Engineer: Which surface of the target does the binder cover?

Analyst: The target is a GNAT family acetyltransferase. The binder, a nanobody, lies along its N-terminal strand and the turn that follows, reaching across to a neighbouring loop and helices. All structures and outcomes here are computed predictions, unconfirmed by experiment.

Engineer: The target sequence is: MDISIFDIRDQDDVIALWRDCGLLTDKNDPYDDIRRKINHSPDLFFIGRRNGKIIATLMAGYEGRRGWINLLGVAPSAQKSGYGREIMHYAEKELAERGCIKINLQIRHTNKQAINFYQSLGYEEDLVLSMGKRL

The starting nanobody, numbered sequentially like the target, is: DVQLQASGGGSVQAGGSLRLSCVASQNTDSFSGSGWYRQVPGSQRERVALIMDKFIKYAGSVEGRFTISRDNAKNSIYLQMNNLKPEDSAVYYCRADFRGVYWGQGTQVTVSS

In silico complex, binder last:
Amino acid sequence: MDISIFDIRDQDDVIALWRDCGLLTDKNDPYDDIRRKINHSPDLFFIGRRNGKIIATLMAGYEGRRGWINLLGVAPSAQKSGYGREIMHYAEKELAERGCIKINLQIRHTNKQAINFYQSLGYEEDLVLSMGKRL
Amino acid sequence: DVQLQASGGGSVQAGGSLRLSCVASQNTDSFSGSGWYRQVPGSQRERVALIMDKFIKYAGSVEGRFTISRDNAKNSIYLQMNNLKPEDSAVYYCRADFRGVYWGQGTQVTVSS
Repeated sequence: MDISIFDIRDQDDVIALWRDCGLLTDKNDPYDDIRRKINHSPDLFFIGRRNGKIIATLMAGYEGRRGWINLLGVAPSAQKSGYGREIMHYAEKELAERGCIKINLQIRHTNKQAINFYQSLGYEEDLVLSMGKRL
Repeated sequence: DVQLQASGGGSVQAGGSLRLSCVASQNTDSFSGSGWYRQVPGSQRERVALIMDKFIKYAGSVEGRFTISRDNAKNSIYLQMNNLKPEDSAVYYCRADFRGVYWGQGTQVTVSS
């Protein structure tokens, strides 16, 4: 799988992949999410391709203390082929090069498949409450 | 498809300088990212420098010694390598991100102590 920096010409295909992965919500506009990302840290927005097709996405973040994984998607037709592991490894290397020593992410309680996936990569539950506020 | 032609490698004494050039078959201002990578036999390619419209990044081992630049009028990406060290000896590759990944052919840099 070839992993490259997001190109704006792929925006609609990326949003379609997010929709197919169940990553879209009514609470967030994916076009705004992309615009904000490319204006902040575009070098941490990764697109995985195979045979000219977008099959994976990952939006990584580094706020100066912790790395973050958001919007990891693997096309349903390409799942169970190790692409999620491959793009995660790529993002971890990129964050480590920035000096990141710990990566955080959030998983819904009910998403056992995602929990098992991240545990297989060595991620562990932080025994803390996660809280959010819309601004 | 993007084609990339890398040049400017050679042999130099430690403390010397080299300038690598990469000519692209496409407008370099259309790339989402461009960079230089290097590879020592038996290792993976490692990024040395990245240039994008809004910022530039360097590997920690070369920061302050290497400078990446581009000239969009010449469709070219450059790596100025100053104060070269023996550990900088490698095959250097240019890369372009253009809805996929494109590589130039390698150019050898050899730094003698």

Suppose Asp53Tyr + Val101Thr were introduced into the binder. What would happen to its predicted binding?

Analyst: It would probably weaken. In CDR2, Asp53 has no steady partner, whereas tyrosine hydrogen-bonds to the backbone of target Phe6 and rests against target Ile38 and Pro42. In CDR3, Val101 lies against target Asp2 and Ser4, and threonine instead hydrogen-bonds to Asp2 and the target's Ile3 backbone. Binder Leu50 loses touch with target Ile5, and binder Arg47 nears the like-charged target Arg98, but the contacts don't clearly explain the decline. The starting design remains the reference.

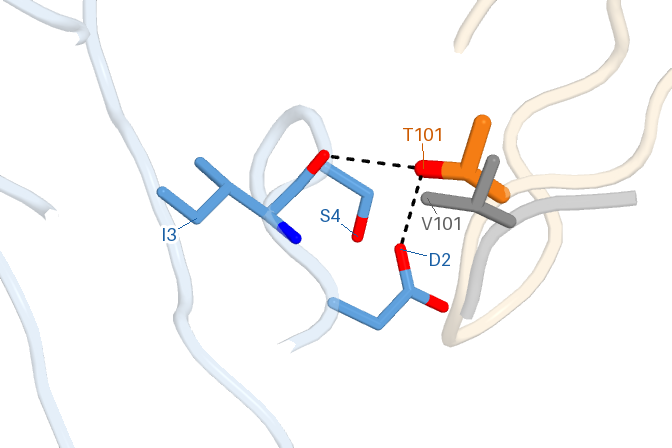
Val101Thr beside target Asp2, Ile3 and Ser4, with the old side chain gray, the new one orange and target residues blue. In every panel, a dashed line is a polar contact in that particular model; a bond that most other predictions lack is treated as absent in the text.

Engineer: Does Lys57Phe sacrifice predicted binding strength?

Analyst: Yes, a great deal, so it is dropped. Lys57, in CDR2, forms a salt bridge with target Asp43, though it also sits near target Arg98. With phenylalanine, the complex has no reliable predicted arrangement. A nonpolar ring offers a carboxylate neither charge nor a hydrogen bond, which suggests this spot needs a polar partner.

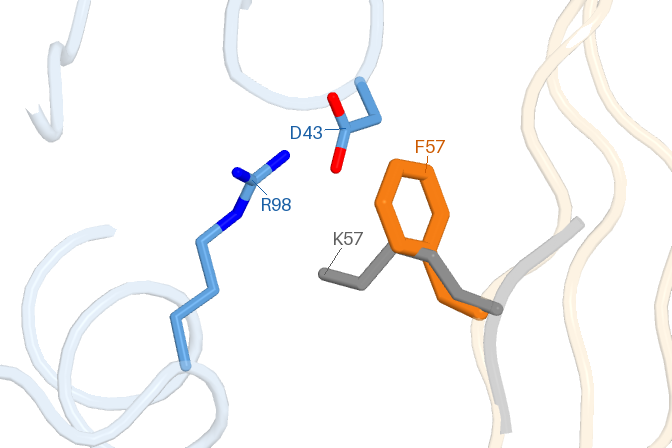
Lys57Phe laid onto the reference pose, with target Asp43 and Arg98.

Engineer: What's the likely effect of Phe55Lys?

Analyst: Likely a large loss in binding, and the reference stands. The binder's Phe55 ring, also in CDR2, rests on target Pro42 and Asp43. Lysine might seem a good match for that aspartate, yet the candidate cannot be placed with confidence. Aromatic faces stack well on proline, and a flexible, charged chain is probably a poor substitute.

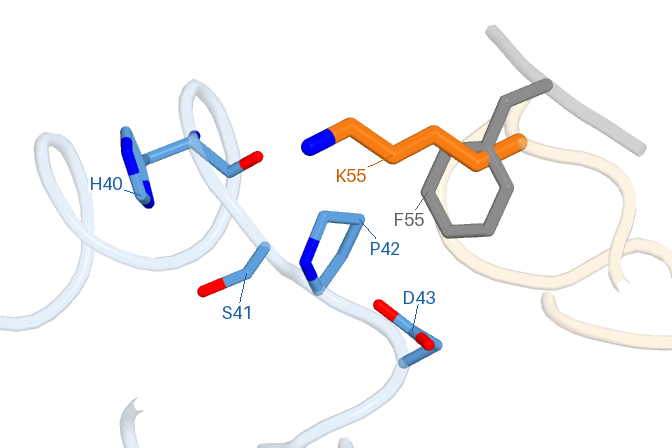
Phe55Lys superimposed on the reference pose, near target His40, Ser41, Pro42 and Asp43.

Engineer: Would the binder be expected to bind better or worse after Ser32Asp?

Analyst: Much worse, apparently, so serine stays. This CDR1 residue hydrogen-bonds to the backbone of target Ile5 and touches target Asp7. With aspartate, no dependable binding mode emerges. I infer that a larger, negative side chain fits badly so close to the target's backbone and to another acid.

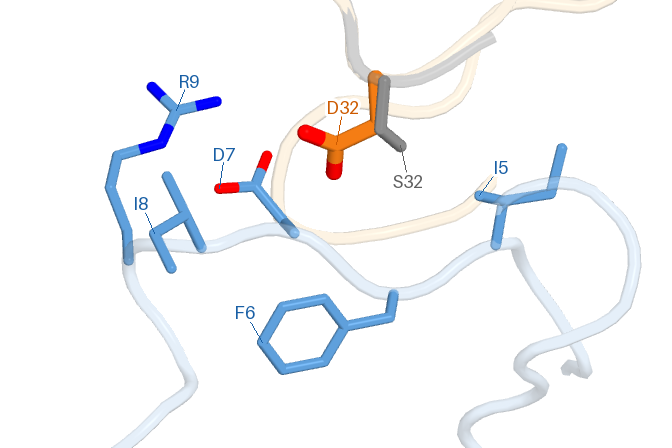
Ser32Asp laid onto the reference pose, alongside target Ile5 through Arg9.

Engineer: Suppose the binder carried Phe55Asp + Arg99Gly. What would the prediction be?

Analyst: Binding would probably weaken sharply, and neither mutation is kept. Binder Arg99, in CDR3, lies against target Asp7, Arg9 and Asp10, forms a salt bridge with Asp10, and hydrogen-bonds through its backbone to target Arg49. Glycine removes that whole side chain, while Asp55 swaps the ring on target Pro42 for an acid beside target Asp43. The candidate's placement is uncertain, and either change could be responsible.

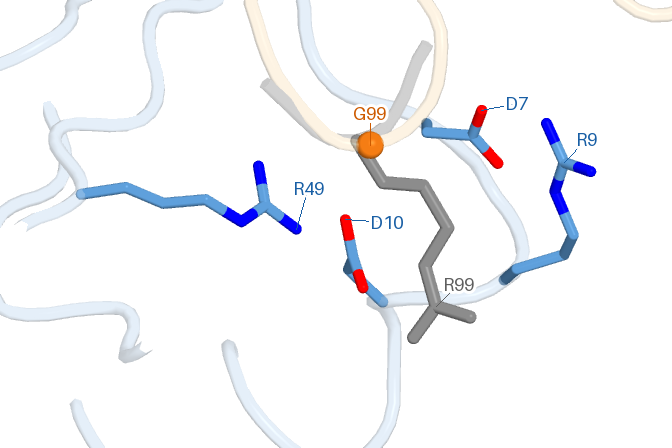
Arg99Gly overlaid on the reference pose, with target Asp7, Arg9, Asp10 and Arg49.

Engineer: Does Met52Ala + Lys57Glu cost any predicted strength?

Analyst: Yes, much of it, leaving the reference unchanged. Binder Met52, in CDR2, touches target Ile5, Pro42 and Asp43, and alanine shortens that reach. Glu57 turns the salt bridge with target Asp43 into a pairing of like charges. That reversal is a plausible culprit, but with both changes together and no trustworthy structure, I can't separate them.

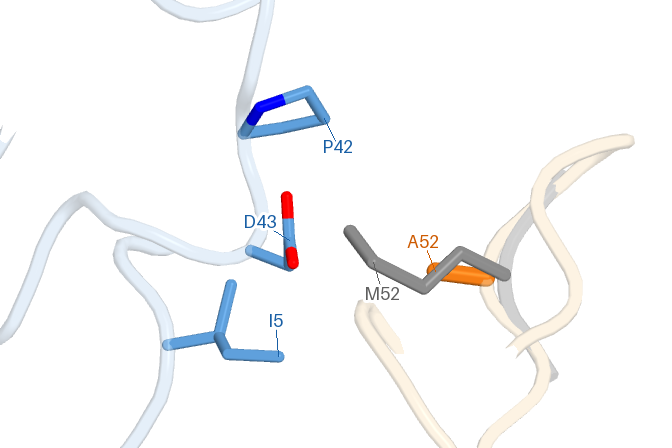
Met52Ala laid onto the reference pose, facing target Ile5, Pro42 and Asp43.

Engineer: What's the likely effect of Arg99Ala by itself?

Analyst: Likely a large loss in binding, so arginine is retained. Alanine cannot bridge to target Asp10 or spread across target Asp7 and Arg9, and the complex no longer settles convincingly. This isolates the position: the long, positive side chain seems valuable even with target Arg9 and Arg49 nearby.

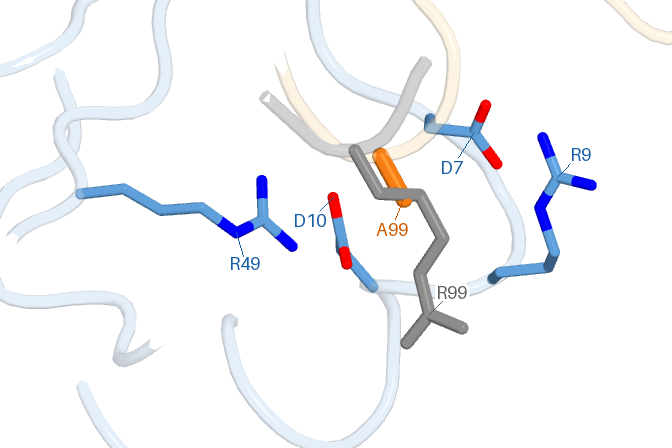
Arg99Ala with target Asp7, Arg9, Asp10 and Arg49.

Engineer: Is binding predicted to be better or worse after Ser32Ile + Asp97Ser?

Analyst: Far worse, apparently, and both are set aside. Binder Ser32 and Asp97, the latter in CDR3, each hydrogen-bond to the backbone of target Ile5, and Asp97 also leans on target Ser4. Isoleucine adds bulk without a hydroxyl, while serine at 97 has less reach and no charge. Both may disturb the hold on this strand, but the modelled pose is too uncertain to apportion blame.

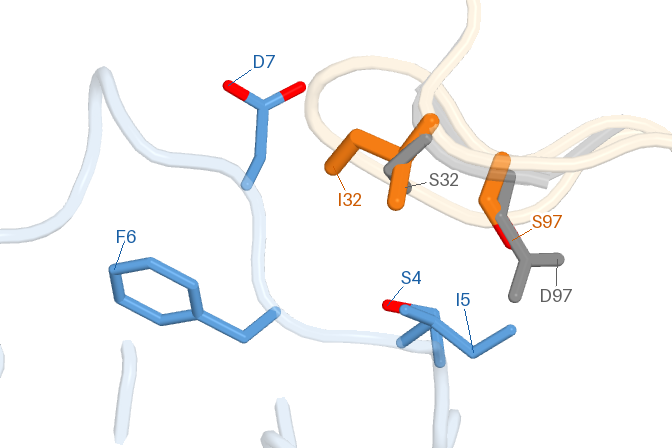
Ser32Ile + Asp97Ser superimposed on the reference pose, along target Ser4, Ile5, Phe6 and Asp7.

Engineer: Suppose Phe55Ile + Gly100Glu were introduced. What would happen in the prediction?

Analyst: Binding would probably fall steeply, so the reference holds. Isoleucine keeps binder position 55 hydrophobic but lacks the flat face that meets target Pro42. Gly100, in CDR3, only grazes target Ser4 and Arg49, and glutamate could crowd that space or restrict the loop. The candidate finds no credible docking arrangement, and either mutation might account for that.

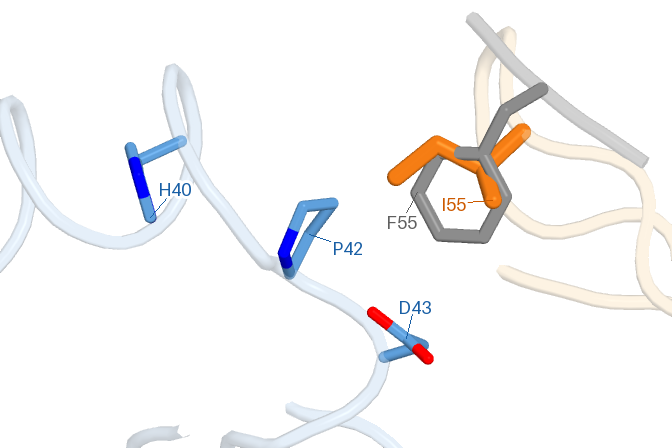
Phe55Ile laid onto the reference pose, near target His40, Pro42 and Asp43.

Engineer: Does Met52Ala + Val101Thr sacrifice predicted binding strength?

Analyst: No, predicted strength improves, and this becomes the reference. Binder Ala52 gives up target Ile5 but still touches Pro42 and Asp43. Thr101 is about the size of valine but carries a hydroxyl, and it hydrogen-bonds to target Asp2 and the Ile3 backbone, which plausibly suits this polar strand. Elsewhere, binder Leu50 reaches target Asp43, binder Phe55 reaches target Asn39, and binder Arg95 hydrogen-bonds to target Tyr90, though binder Arg99 loses its backbone bond to target Arg49. The credit belongs to the pair.

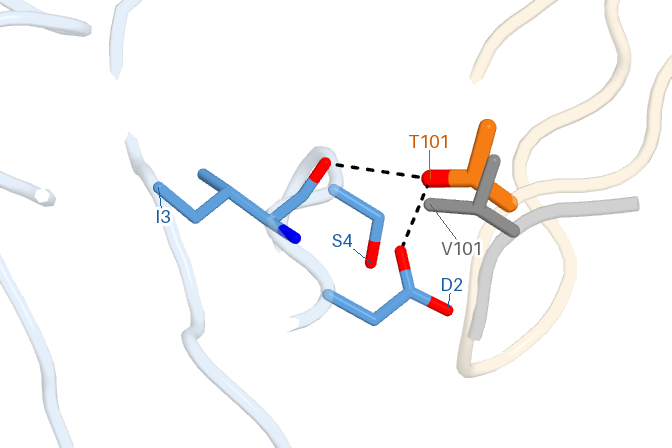
Val101Thr next to target Asp2, Ile3 and Ser4.

Engineer: What's the likely effect of Asp53Tyr on this reference?

Analyst: Likely a gain in binding, and it is carried forward. Where binder Asp53 has no lasting contact, tyrosine hydrogen-bonds to the backbones of target Phe6 and Ile8 and sets its ring against target Ile38 and Pro42. That apparently outweighs losing the salt bridge from binder Arg47 to target Glu97 and the contact of binder Leu50 with target Asp43. This candidate differs from the first only in having Ala52 instead of Met52, so the smaller neighbour seems to let the tyrosine pay off, perhaps by making room near Pro42.

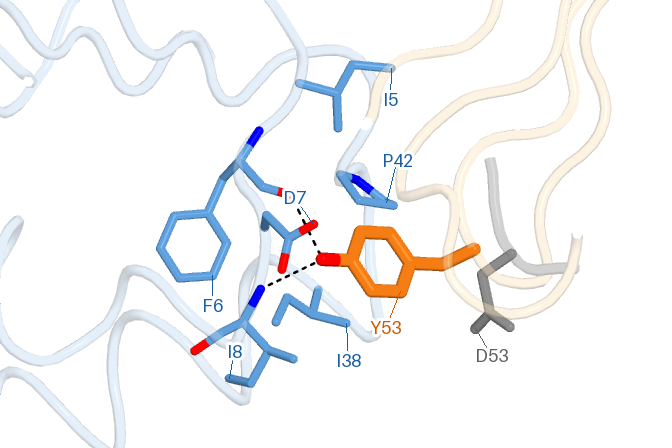
Asp53Tyr among target Ile5, Phe6, Asp7, Ile8, Ile38 and Pro42.

Engineer: Would you expect better or worse binding after Ser32Ala?

Analyst: Neither, it should be similar, so the reference keeps serine. Binder Ala32 loses the hydrogen bond and packing with target Ile5 but still touches target Asp7. The hydroxyl therefore looks dispensable here. Taken with the aspartate and isoleucine candidates, this suggests that being small and uncharged matters more.

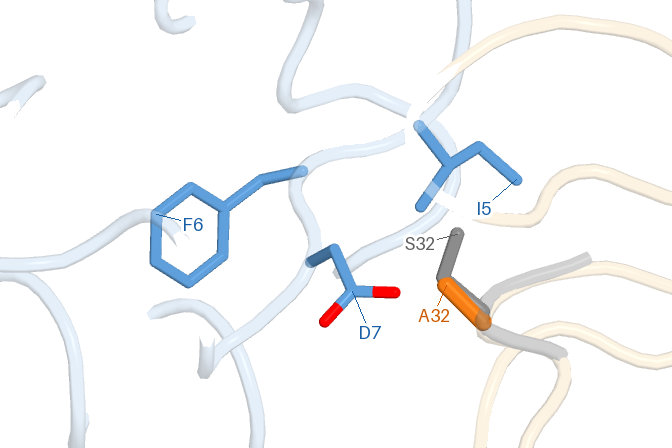
Ser32Ala beside target Ile5, Phe6 and Asp7.

Engineer: Suppose Lys57His + Phe98His were introduced. What would happen to predicted binding?

Analyst: Probably little change at all, and they aren't adopted. In this reference, binder Lys57 rests against target Asp43 without its earlier salt bridge. Histidine keeps that contact and adds a hydrogen bond. In CDR3, binder Phe98 lies on target Arg9, and histidine hydrogen-bonds to it instead. Each target residue keeps a compatible partner, which may explain the even result.

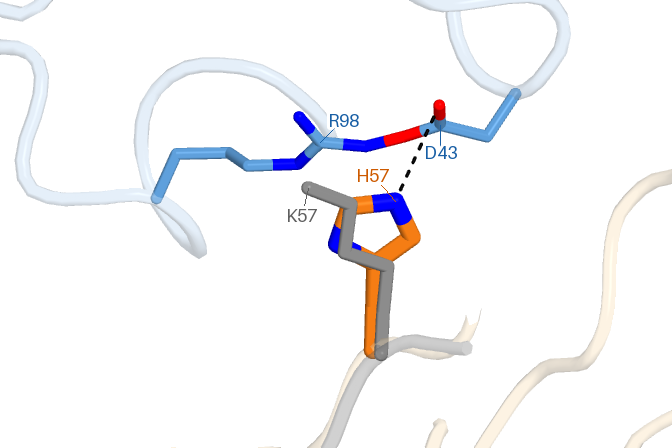
Lys57His with target Asp43 and Arg98.

Engineer: Does Phe98Arg give up any predicted strength?

Analyst: No, it is expected to be about preserved, and the reference stays as it is. The binder's new arginine lies against target Arg9 as the ring does, despite their matching charges. Guanidinium groups can stack, which may offset the repulsion. This position appears tolerant.

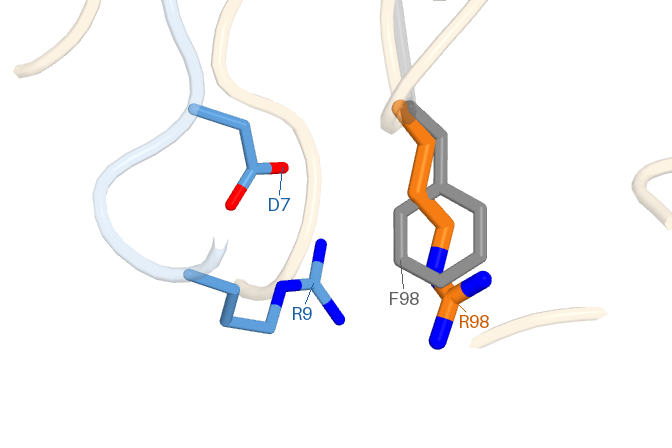
Phe98Arg near target Asp7 and Arg9.

Engineer: What's the likely effect of Ala52Met + Thr101Val?

Analyst: Likely a large loss in binding, so both reversions are rejected. Binder Met52 regains target Ile5 and Pro42, while Val101 keeps the backbone hydrogen bond to target Asp2 but loses the one from the hydroxyl. Meanwhile, binder Ser32 lets go of target Ile5, and binder Tyr53 loses its bond to target Ile8. This candidate is the starting design with only Tyr53 added, which again suggests that the tyrosine depends on its surroundings.

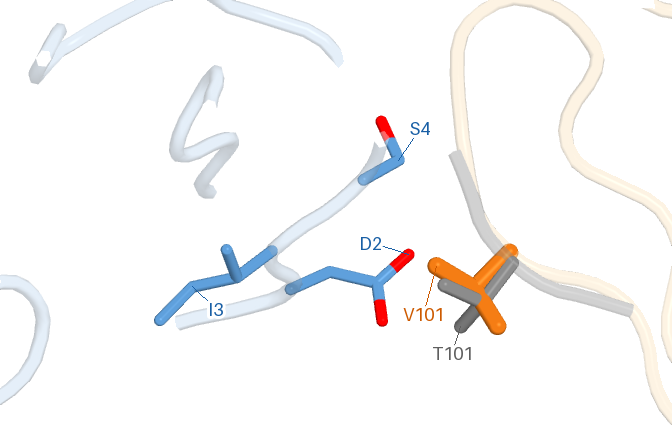
Thr101Val beside target Asp2, Ile3 and Ser4.

Engineer: Which design comes out best overall?

Analyst: The one carrying Met52Ala + Asp53Tyr + Val101Thr, which has a confidently modelled interface and is predicted to bind far better than the start.

Its sequence is: DVQLQASGGGSVQAGGSLRLSCVASQNTDSFSGSGWYRQVPGSQRERVALIAYKFIKYAGSVEGRFTISRDNAKNSIYLQMNNLKPEDSAVYYCRADFRGTYWGQGTQVTVSS

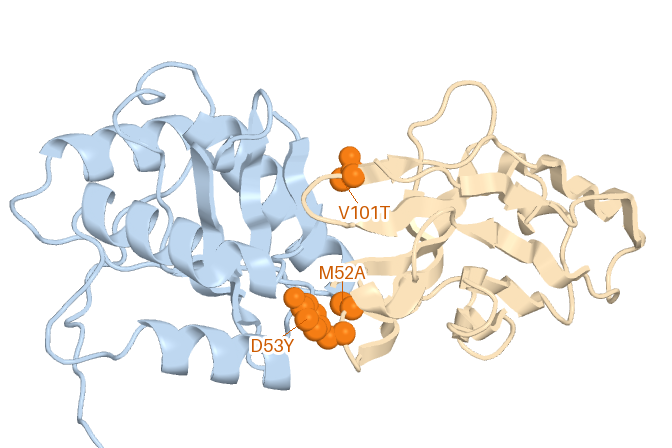
The whole final complex, with the target pale blue, the binder pale orange and side chains that differ from the start as orange spheres.

Engineer: So what does this target want from a binder?

Analyst: The predictions favor polar partners along the target's stretch from Asp2 to Ile5, supplied by binder Arg95, Asp97 and Thr101, with a small, uncharged residue at binder position 32. They favor the binder's Arg99 against target Asp7 and Asp10. Around target Pro42, they favor the binder's aromatic Phe55 and Tyr53, the latter also bonding to the target's Phe6 and Ile8 backbones, with a small Ala52 alongside.

Binder position 57 seems to need a partner for target Asp43, such as lysine or histidine, while position 98 accepts phenylalanine, histidine or arginine. The predictions argue against an acid or bulk at binder position 32, a nonpolar ring or probably an acid at 57, losing the ring at 55, shortening Arg99, and pairing Tyr53 with Met52.